# Reading the Interface of a Minibinder: Swap by Swap

The target is a solute-binding protein family 3/N-terminal domain-containing protein from Idiomarinaceae.

Target sequence: MLIAFWSAIAIGQAMQQVQAEDDPADIIWGVNTSPPFHISQGDYQGEGICDVLVDVMKQELPKLQQQIRQLPARRITLLMKRERNLCFPCLIKRSSYNAEFNYTDTTHSYPPHGIVAHANAAKKITDRYGNPVSFEALVQDNRFRFAQPIERRYGELQPLVEKHLIGKSHYRIVTGDNAHVNLMTMMLNHRVDYTVDYEMIKRFYEADQVNETDEQLVFLPIAEYQEKVIEGAIGCSNNDWGKRAAEHLNSAVERLQANARFQQALDQWLGEQRPKP

Starting binder, a minibinder: MLDLDDPNLKEIYEVEVEDKNGRIREGIIFIKKNGSVNVELDDGDFLRYPSLEELKRDYKVRFKDDR

Predicted starting complex, target first:
């Protein structure tokens, strides 16, 4: 009789303790390594767009308890899709009717993906498919070898990659921690002809890596993306904690946008001709 | 930049996969609406199959308790 009552109390206490342990901080930042957004090593360590964003949010919201968790992108994806308490500093902002997360106002803007190719391939690509480049036409041409990092997604272009590239002889996946660096180096050595990426990724590679070849990388805009602008925002989990976290962070977005260090980081990696909010 | 809004994603789980030699690796499985699956392993490797059933012909798959 007494044993059954204590067992019920013990179960209730364990559930209460788990719930109390799920909310230790006002903000929990998930951050990955993805130069030039997050730069975790080398001469530019801490100077990434998202590194500076988090630093500014700590400076502007000093009364909030803010924690950082370094995680691979796939783990951040899992946690946010499972609605675990997490914010990501540089999430692509979707329209509000399609949003699965609590977003702040737009923190910054940048041009969409384009083609990054070695100069020899870039000339042939533009001769055949224009500038801006017809991506749908290009991906069907097996004379040009395409590669991508395993974790890269291309938004509206992703269906074309899946339809015309996956499973084809001119398609390659690059894996590992240095995948995008290796991909740029592979292009300079003519082992791959092109990829899809942001111009800022090419800019970071050129700033950070020594080019020991006679080849150069070229960025070409994609015709299907002409005049599109990508909006970045802080995104937090789709739960009550994430709603409160996003509200706190949103109160400082205008100060972030006005912050000289943040604007300098955007100019450095996106270029001074970058789109502005 | 991270884009978490993949309209083709149906389910995502933490998994262990075991090959024919008994080697167990941990990772995350992405199950698409068309039934295709990608497994991104913690060692940097990946597996791509047209279905979970076909993946299971080559690997024993254990789903973690997220569901």
């Amino acid at each position: 009789m007494l044993i059954a009552f204590w067992s019920a109390i013990a179960i209730g206490q364990a559930m209460q303790q788990v719930q109390a342990e799920d909310d230790p901080a006002d903000i929990i930042w998930g951050v990955n390594t993805s130069p030039p957004f997050h730069i975790s090593q080398g001469d530019y360590q801490g100077e990434g767009i998202c590194d500076v964003l988090v630093d500014v949010m700590k400076q502007e919201l000093p009364k909030l308890q803010q924690q950082i968790r370094q995680l691979p992108a796939r783990r951040i994806t899992l946690l946010m899709k499972r609605e675990r308490n997490l914010c990501f500093p540089c999430l692509i902002k979707r329209s509000s009717y399609n949003a699965e997360f609590n977003y702040t106002d737009t923190t910054h803007s940048y041009p969409p993906h384009g083609i990054v190719a070695h100069a020899n391939a870039a000339k042939k690509i533009t001769d055949r498919y224009g500038n801006p480049v017809s991506f749908e036409a290009l991906v069907q041409d097996n004379r040009f070898r395409f590669a991508q990092p395993i974790e890269r997604r291309y938004g509206e272009l992703q269906p074309l990659v899946e339809k015309h590239l996956i499973g084809k002889s001119h398609y390659r996946i690059v894996t590992g921690d240095n995948a995008h660096v290796n991909l740029m180096t592979m292009m300079l050595n003519h082992r791959v002809d092109y990829t899809v990426d942001y111009e800022m990724i090419k800019r970071f590679y050129e700033a950070d890596q020594v080019n020991e070849t006679d080849e150069q990388l070229v960025f070409l805009p994609i015709a299907e993306y002409q005049e599109k602008v990508i909006e970045g925002a802080i995104g937090c989990s789709n739960n009550d904690w994430g709603k409160r976290a996003a509200e706190h962070l949103n109160s400082a977005v205008e100060r972030l946008q006005a912050n000289a260090r943040f604007q300098q980081a955007l100019d450095q990696w996106l270029g001074e001709q970058r789109p502005k909010p | 930049m991270l884009d978490l809004d993949d309209p083709n994603l149906k389910e995502i789980y933490e998994v262990e996969v075991e090959d024919k030699n008994g080697r167990i690796r941990e990772g995350i499985i992405f199950i698409k609406k068309n039934g295709s699956v990608n497994v991104e392993l913690d060692d940097g490797d990946f597996l791509r199959y047209p279905s979970l059933e076909e993946l299971k012909r080559d690997y024993k798959v254990r789903f973690k308790d997220d569901r």

Everything below, structures and outcomes alike, comes from computation; no effect has been checked at the bench, so each is a model's prediction.

## N38F

Say we engineer N38F into strand 3 of the binder, with the starting design as the current lead. Gain, loss, or no real change in predicted binding?

Result: Loss, by the model's reckoning, and a plain one. The current lead stays as it was. In that lead, N38 has no steady contact with the target, so the swap gives up no visible interaction. With F38, the modelling no longer settles on a trustworthy placement of the binder, so there are no new contacts to read. The contacts therefore don't explain the drop. One possible reason is that a bulky, greasy ring replaces a small polar side chain at a spot with no evident pocket to receive it.

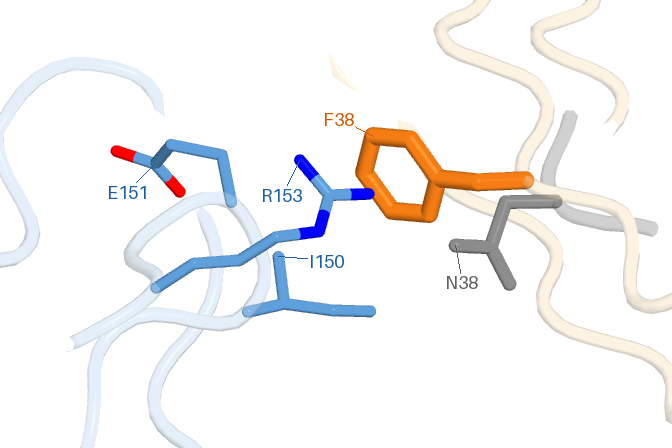
Close-up of N38F, with the old side chain in gray, the new one in orange and target residues I150, E151 and R153 in blue. Here and below, any dashes link polar atoms that lie close in one sampled model; a bond that most other predictions lack is treated as absent in the text.

## I28V

Should I28V, on strand 2 of the binder, go into the affinity-maturation round?

Result: Yes; it is predicted to boost binding, and I28V is carried forward into the current lead. I28 rests against R74, R75 and L78 of the target, and V28 keeps all three neighbours. Elsewhere, binder E14 now also packs against target R75, and the backbone of binder D42 forms a hydrogen bond to target R74. Valine is still greasy but slightly smaller than isoleucine, so a likely reading is that it keeps the nonpolar contact while letting the surroundings settle a little better.

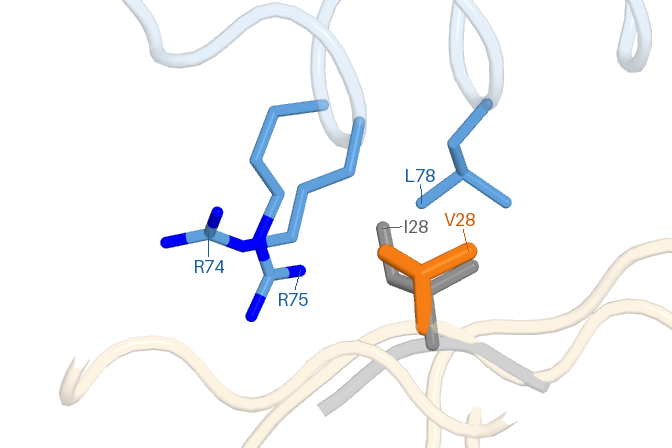
Close-up of I28V with target residues R74, R75 and L78.

## L9Q

Identify the impact of L9Q, in a loop near the start of the binder, on its predicted binding strength.

Result: Predicted binding strength decreases, and by a large margin, so L9 is kept. L9 lies against target K81, where it can cover the nonpolar part of that long side chain. Q9 hardly meets K81 at all. A salt bridge between binder D66 and target R84 also disappears from the model. The likely reason is polarity: glutamine is about as long as leucine but gives up its greasy surface, and it gains no visible polar partner in return.

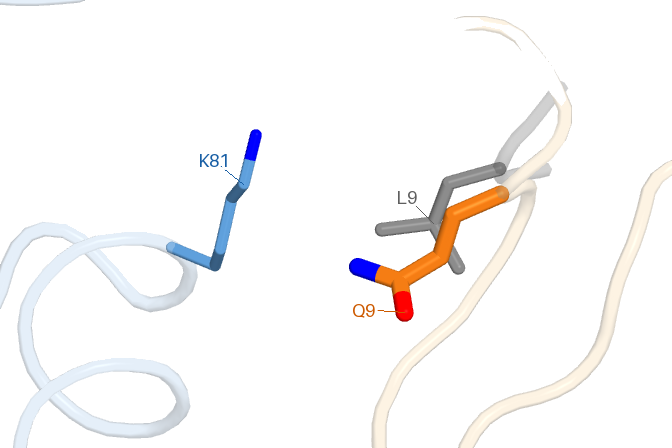
Close-up of L9Q with target residue K81.

## D5E

Is complex formation with the target favoured or disfavoured by D5E, a swap in the binder's first loop?

Result: Favoured, according to the prediction, and E5 joins V28 in the current lead. D5 packs against target R94 and Y97 and hydrogen-bonds to S96. E5 still packs against R94 but now forms a salt bridge with it, touches F101 and hydrogen-bonds to Y103. Both side chains are acidic, so the negative charge is unchanged. Glutamate is longer, and the extra reach probably lets it engage the positive R94 and the aromatic residues beyond it together.

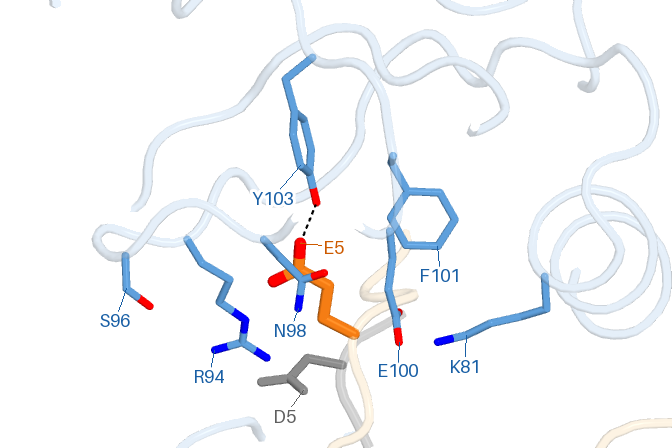
Close-up of D5E with target residues K81, R94, S96, N98, E100, F101 and Y103.

## E40Q

Is it true, as my colleague thinks, that the E40Q variant of the binder is predicted to bind the target more poorly than the current lead? I would value your opinion.

Result: Yes, your colleague is right as far as the model can tell, and the predicted loss is large. E40 stays. It sits on strand 3 of the binder, packing against target R74 and I150. The Q40 variant gives no dependable pose, so its contacts can't be compared. Glutamine is nearly the same size as glutamate but carries no charge, which suggests that the negative charge matters beside the positive R74.

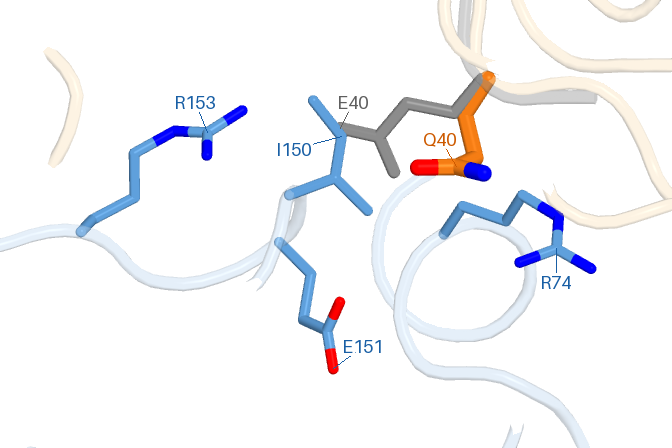
Close-up of E40Q, the variant laid onto the earlier design's pose, with target residues R74, I150, E151 and R153.

## E40G

Is the E40G variant expected to be a weaker or stronger partner for the target?

Result: Weaker, it appears, and again by a wide predicted margin, so the current lead keeps E40. Glycine has no side chain, so both the charge beside target R74 and the packing against I150 have nothing to supply them. The model finds no reliable arrangement of this variant on the target. The loss fits the idea that the acid is needed here, though glycine also removes bulk and could loosen the strand.

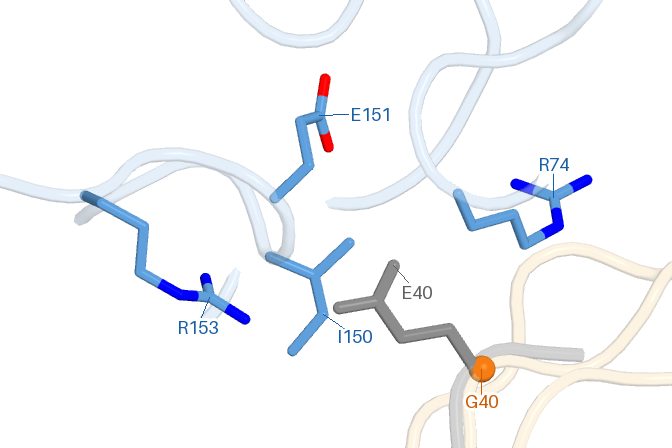
Close-up of E40G, the variant laid onto the earlier design's pose, with target residues R74, I150, E151 and R153.

## L4V

Say we engineer L4V into the binder's first loop. Gain, loss, or no real change in predicted binding?

Result: Loss, and a large one in the prediction; L4 is retained. L4 packs against target T77, M80, L91 and F101, while its backbone hydrogen-bonds to K81. V4 keeps that backbone bond and most of the packing but no longer reaches M80. The changes spread: binder L2 loses its backbone hydrogen bonds with target C90 and I92, V28 comes away from L78, and E5 ends up near the like-charged E100. The shorter valine probably fills this greasy pocket less well.

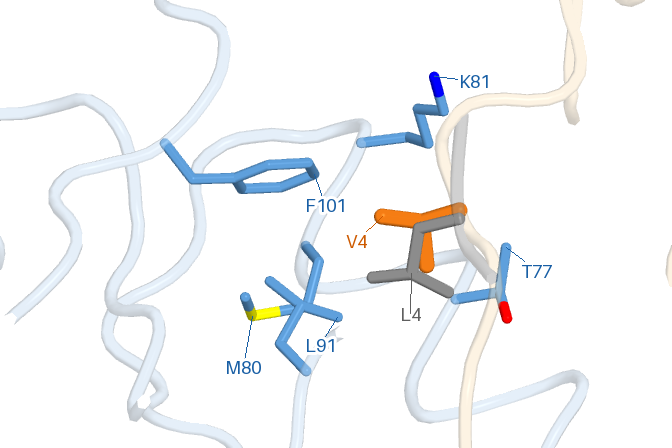
Close-up of L4V with target residues T77, M80, K81, L91 and F101.

## L41Y

Should L41Y, at the end of strand 3, go into the affinity-maturation round?

Result: No; it is predicted to undermine binding, plainly though not drastically. L41 remains in the current lead, where it has only glancing contact with target R74. In the variant, the backbone of Y41 forms a hydrogen bond to R74, which on its face looks like a gain. The contacts don't account for the poorer result. Perhaps the larger, more polar tyrosine suits the binder's own structure less well than leucine does.

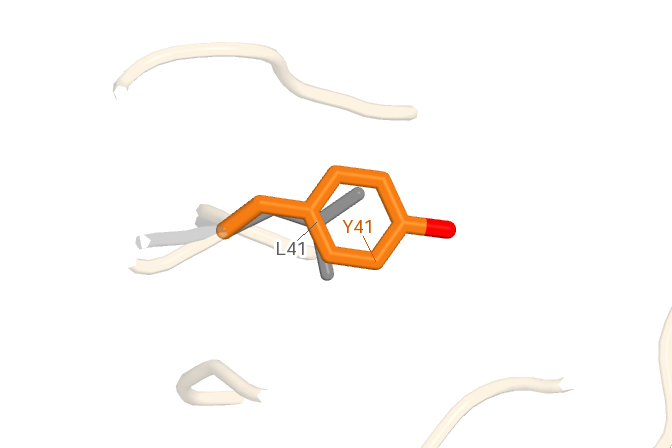
Close-up of L41Y, where no target residue is close enough to be drawn.

## E5N

Identify the impact of E5N on the predicted binding strength of this binder.

Result: Predicted binding strength is essentially unaffected. The swap is not carried forward, so E5 stays. E5 packs against target R94 and F101, with a salt bridge to R94 and a hydrogen bond to Y103. N5 gives these up, packs against Y97 instead, and forms a hydrogen bond from its backbone to R153. The shorter, uncharged side chain seems to trade one set of contacts for another of similar worth, so a negative charge is not strictly required here.

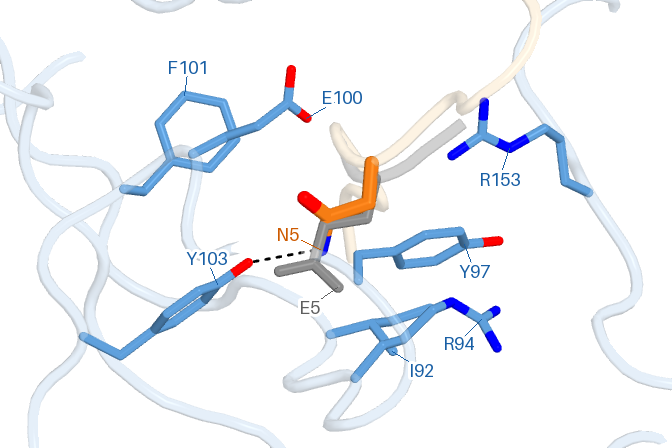
Close-up of E5N with target residues I92, R94, Y97, E100, F101, Y103 and R153.

## E40Y

Is complex formation with the target favoured or disfavoured by E40Y?

Result: Disfavoured, strongly so in the prediction, and E40 is kept once more. Tyrosine offers plenty of surface that could in principle lie against target I150 or R74, yet the model can't place this variant with confidence. Size alone evidently doesn't replace what glutamate provides. As with the Q and G variants, the negative charge near R74 is gone, and that remains the simplest shared explanation.

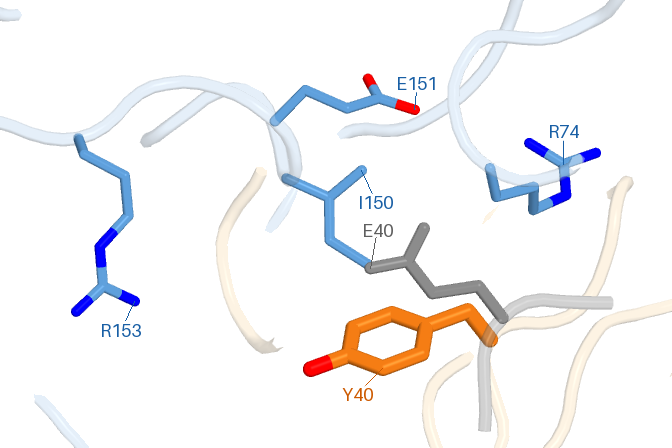
Close-up of E40Y with target residues R74, I150, E151 and R153.

## R48Q

Is it true, as my colleague thinks, that the R48Q variant is predicted to bind the target more poorly than the current lead? I would value your opinion.

Result: No, the model expects it to bind more strongly, and Q48 enters the current lead beside V28 and E5. R48, on strand 4, only grazes target I150, I166, Y171 and I173; Q48 makes even less contact, brushing I173 alone. At a distance, binder E5 now packs against target Y103. The direct contacts don't explain the gain. One plausible reason is that an uncharged side chain is easier to accommodate than arginine beside so many greasy isoleucines.

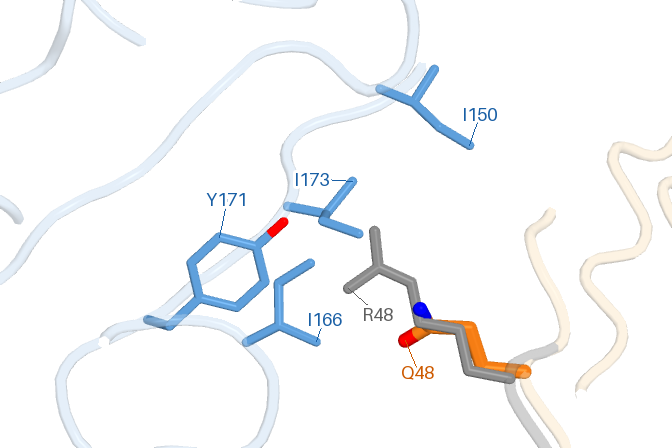
Close-up of R48Q with target residues I150, I166, Y171 and I173.

## L41G

Is the L41G variant expected to be a weaker or stronger partner for the target?

Result: Weaker, it appears, by a plain predicted margin, so L41 stays. As with tyrosine at this position, the backbone of G41 gains a hydrogen bond to target R74, and the prediction still worsens. Elsewhere, binder D65 loses its salt bridge with target R82, and E5 sits close to the like-charged E100. Those shifts may contribute. Since L41 itself hardly meets the target, its greasy side chain may serve the binder's own fold more than the interface.

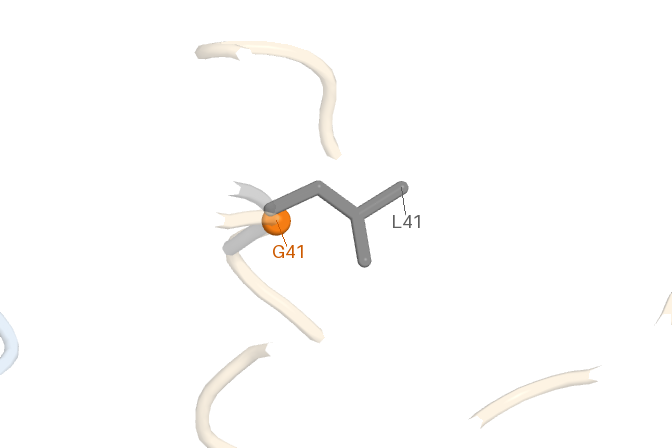
Close-up of L41G, where no target residue is close enough to be drawn.

## I12S

Say we engineer I12S into strand 1 of the binder. Gain, loss, or no real change in predicted binding?

Result: Loss, and a large one by prediction. I12 is kept. Its side chain packs against target T77, L78 and K81, forming part of the greasy contact along the target's helix. With S12, the model arrives at no trustworthy pose. Serine is small and polar, so it can't offer the same nonpolar surface to L78, which is probably the main cost.

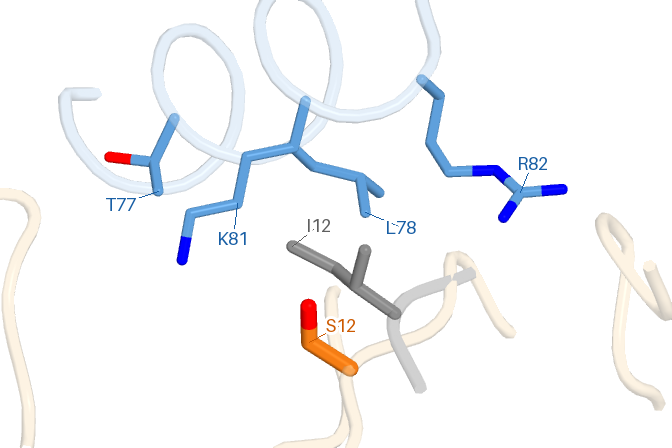
Close-up of I12S with target residues T77, L78, K81 and R82.

## Y13L

Should Y13L, the next position along strand 1, go into the affinity-maturation round?

Result: Optional; predicted binding seems unaffected, and the current lead keeps Y13. Y13 packs against target R82, whereas L13 touches R82 and L78 only lightly. Meanwhile, binder E11 and D66 both form salt bridges with R82 in the variant. These new charge pairs may make up for the lost aromatic packing.

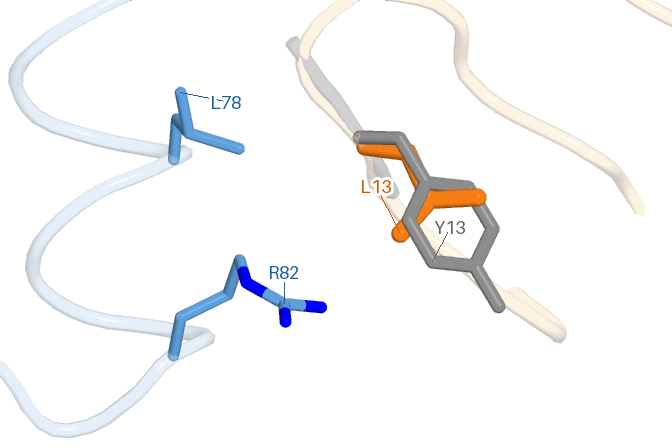
Close-up of Y13L with target residues L78 and R82.

## E40P

Identify the impact of E40P on the predicted binding strength of this binder.

Result: Predicted binding strength decreases, by a large margin, and E40 is retained. The variant yields no pose firm enough to compare with E40's packing against target R74 and I150. Proline lacks the acid's charge, like the other replacements tried here, and it also tends to disrupt strands, so two faults may be acting together.

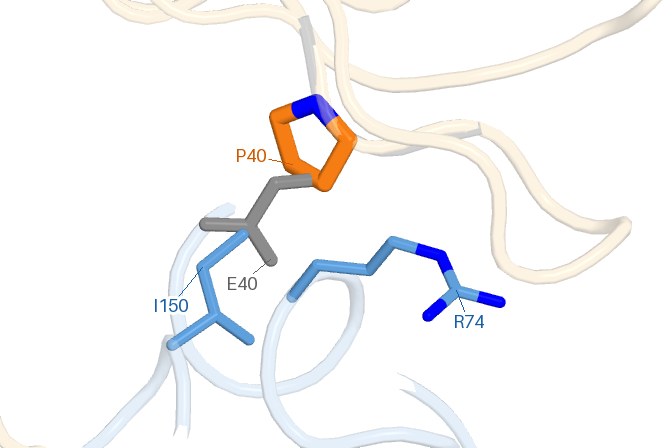
Close-up of E40P, the variant laid onto the earlier design's pose, with target residues R74 and I150.

## The design that results

The overall best combines I28V, D5E and R48Q, and is predicted to be far better than the starting design.

Final binder sequence: MLDLEDPNLKEIYEVEVEDKNGRIREGVIFIKKNGSVNVELDDGDFLQYPSLEELKRDYKVRFKDDR

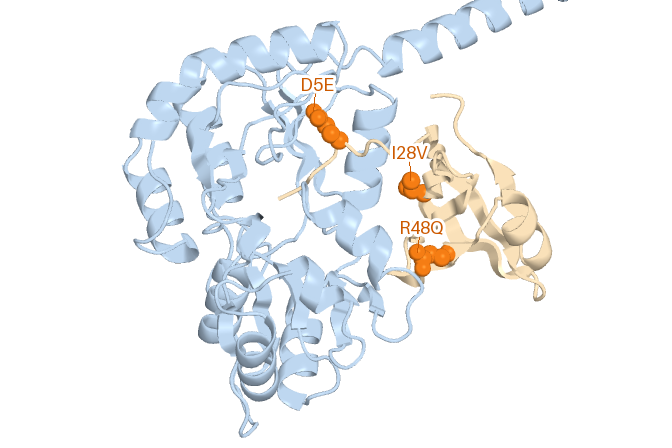
The whole final complex, with the target in pale blue, the binder in pale orange and the side chains that differ from the start as orange spheres.

## What this target wants from a binder

The predictions favor a greasy side chain wherever the binder meets the nonpolar patches of the target's helix and neighbouring loops. Position 4 wants leucine's full length against T77, M80, L91 and F101; position 9 wants a nonpolar cover for K81; position 12 wants a nonpolar residue against T77 and L78. At position 28, valine is preferred to isoleucine, so a modest trim can help there, while the same kind of trim at position 4 is costly.

The target's arginines call for acids. Position 40 is the clearest case: Q, G, Y and P all fare far worse than glutamate beside R74. Position 5 is more forgiving. Glutamate improves on aspartate near R94, yet asparagine does about as well as glutamate. Position 13, facing R82, accepts either tyrosine or leucine.

At position 48, neutral glutamine is favored over arginine near the isoleucines, though the contacts leave the cause open. Position 41 is best left as leucine, since both a larger and a smaller residue do worse for reasons the contacts don't show, and the one aromatic tried at position 38 is also disfavored. M1, L2, D3, E14 and F46 make contacts in the final model as well, but no swap tests them, so their importance remains an inference.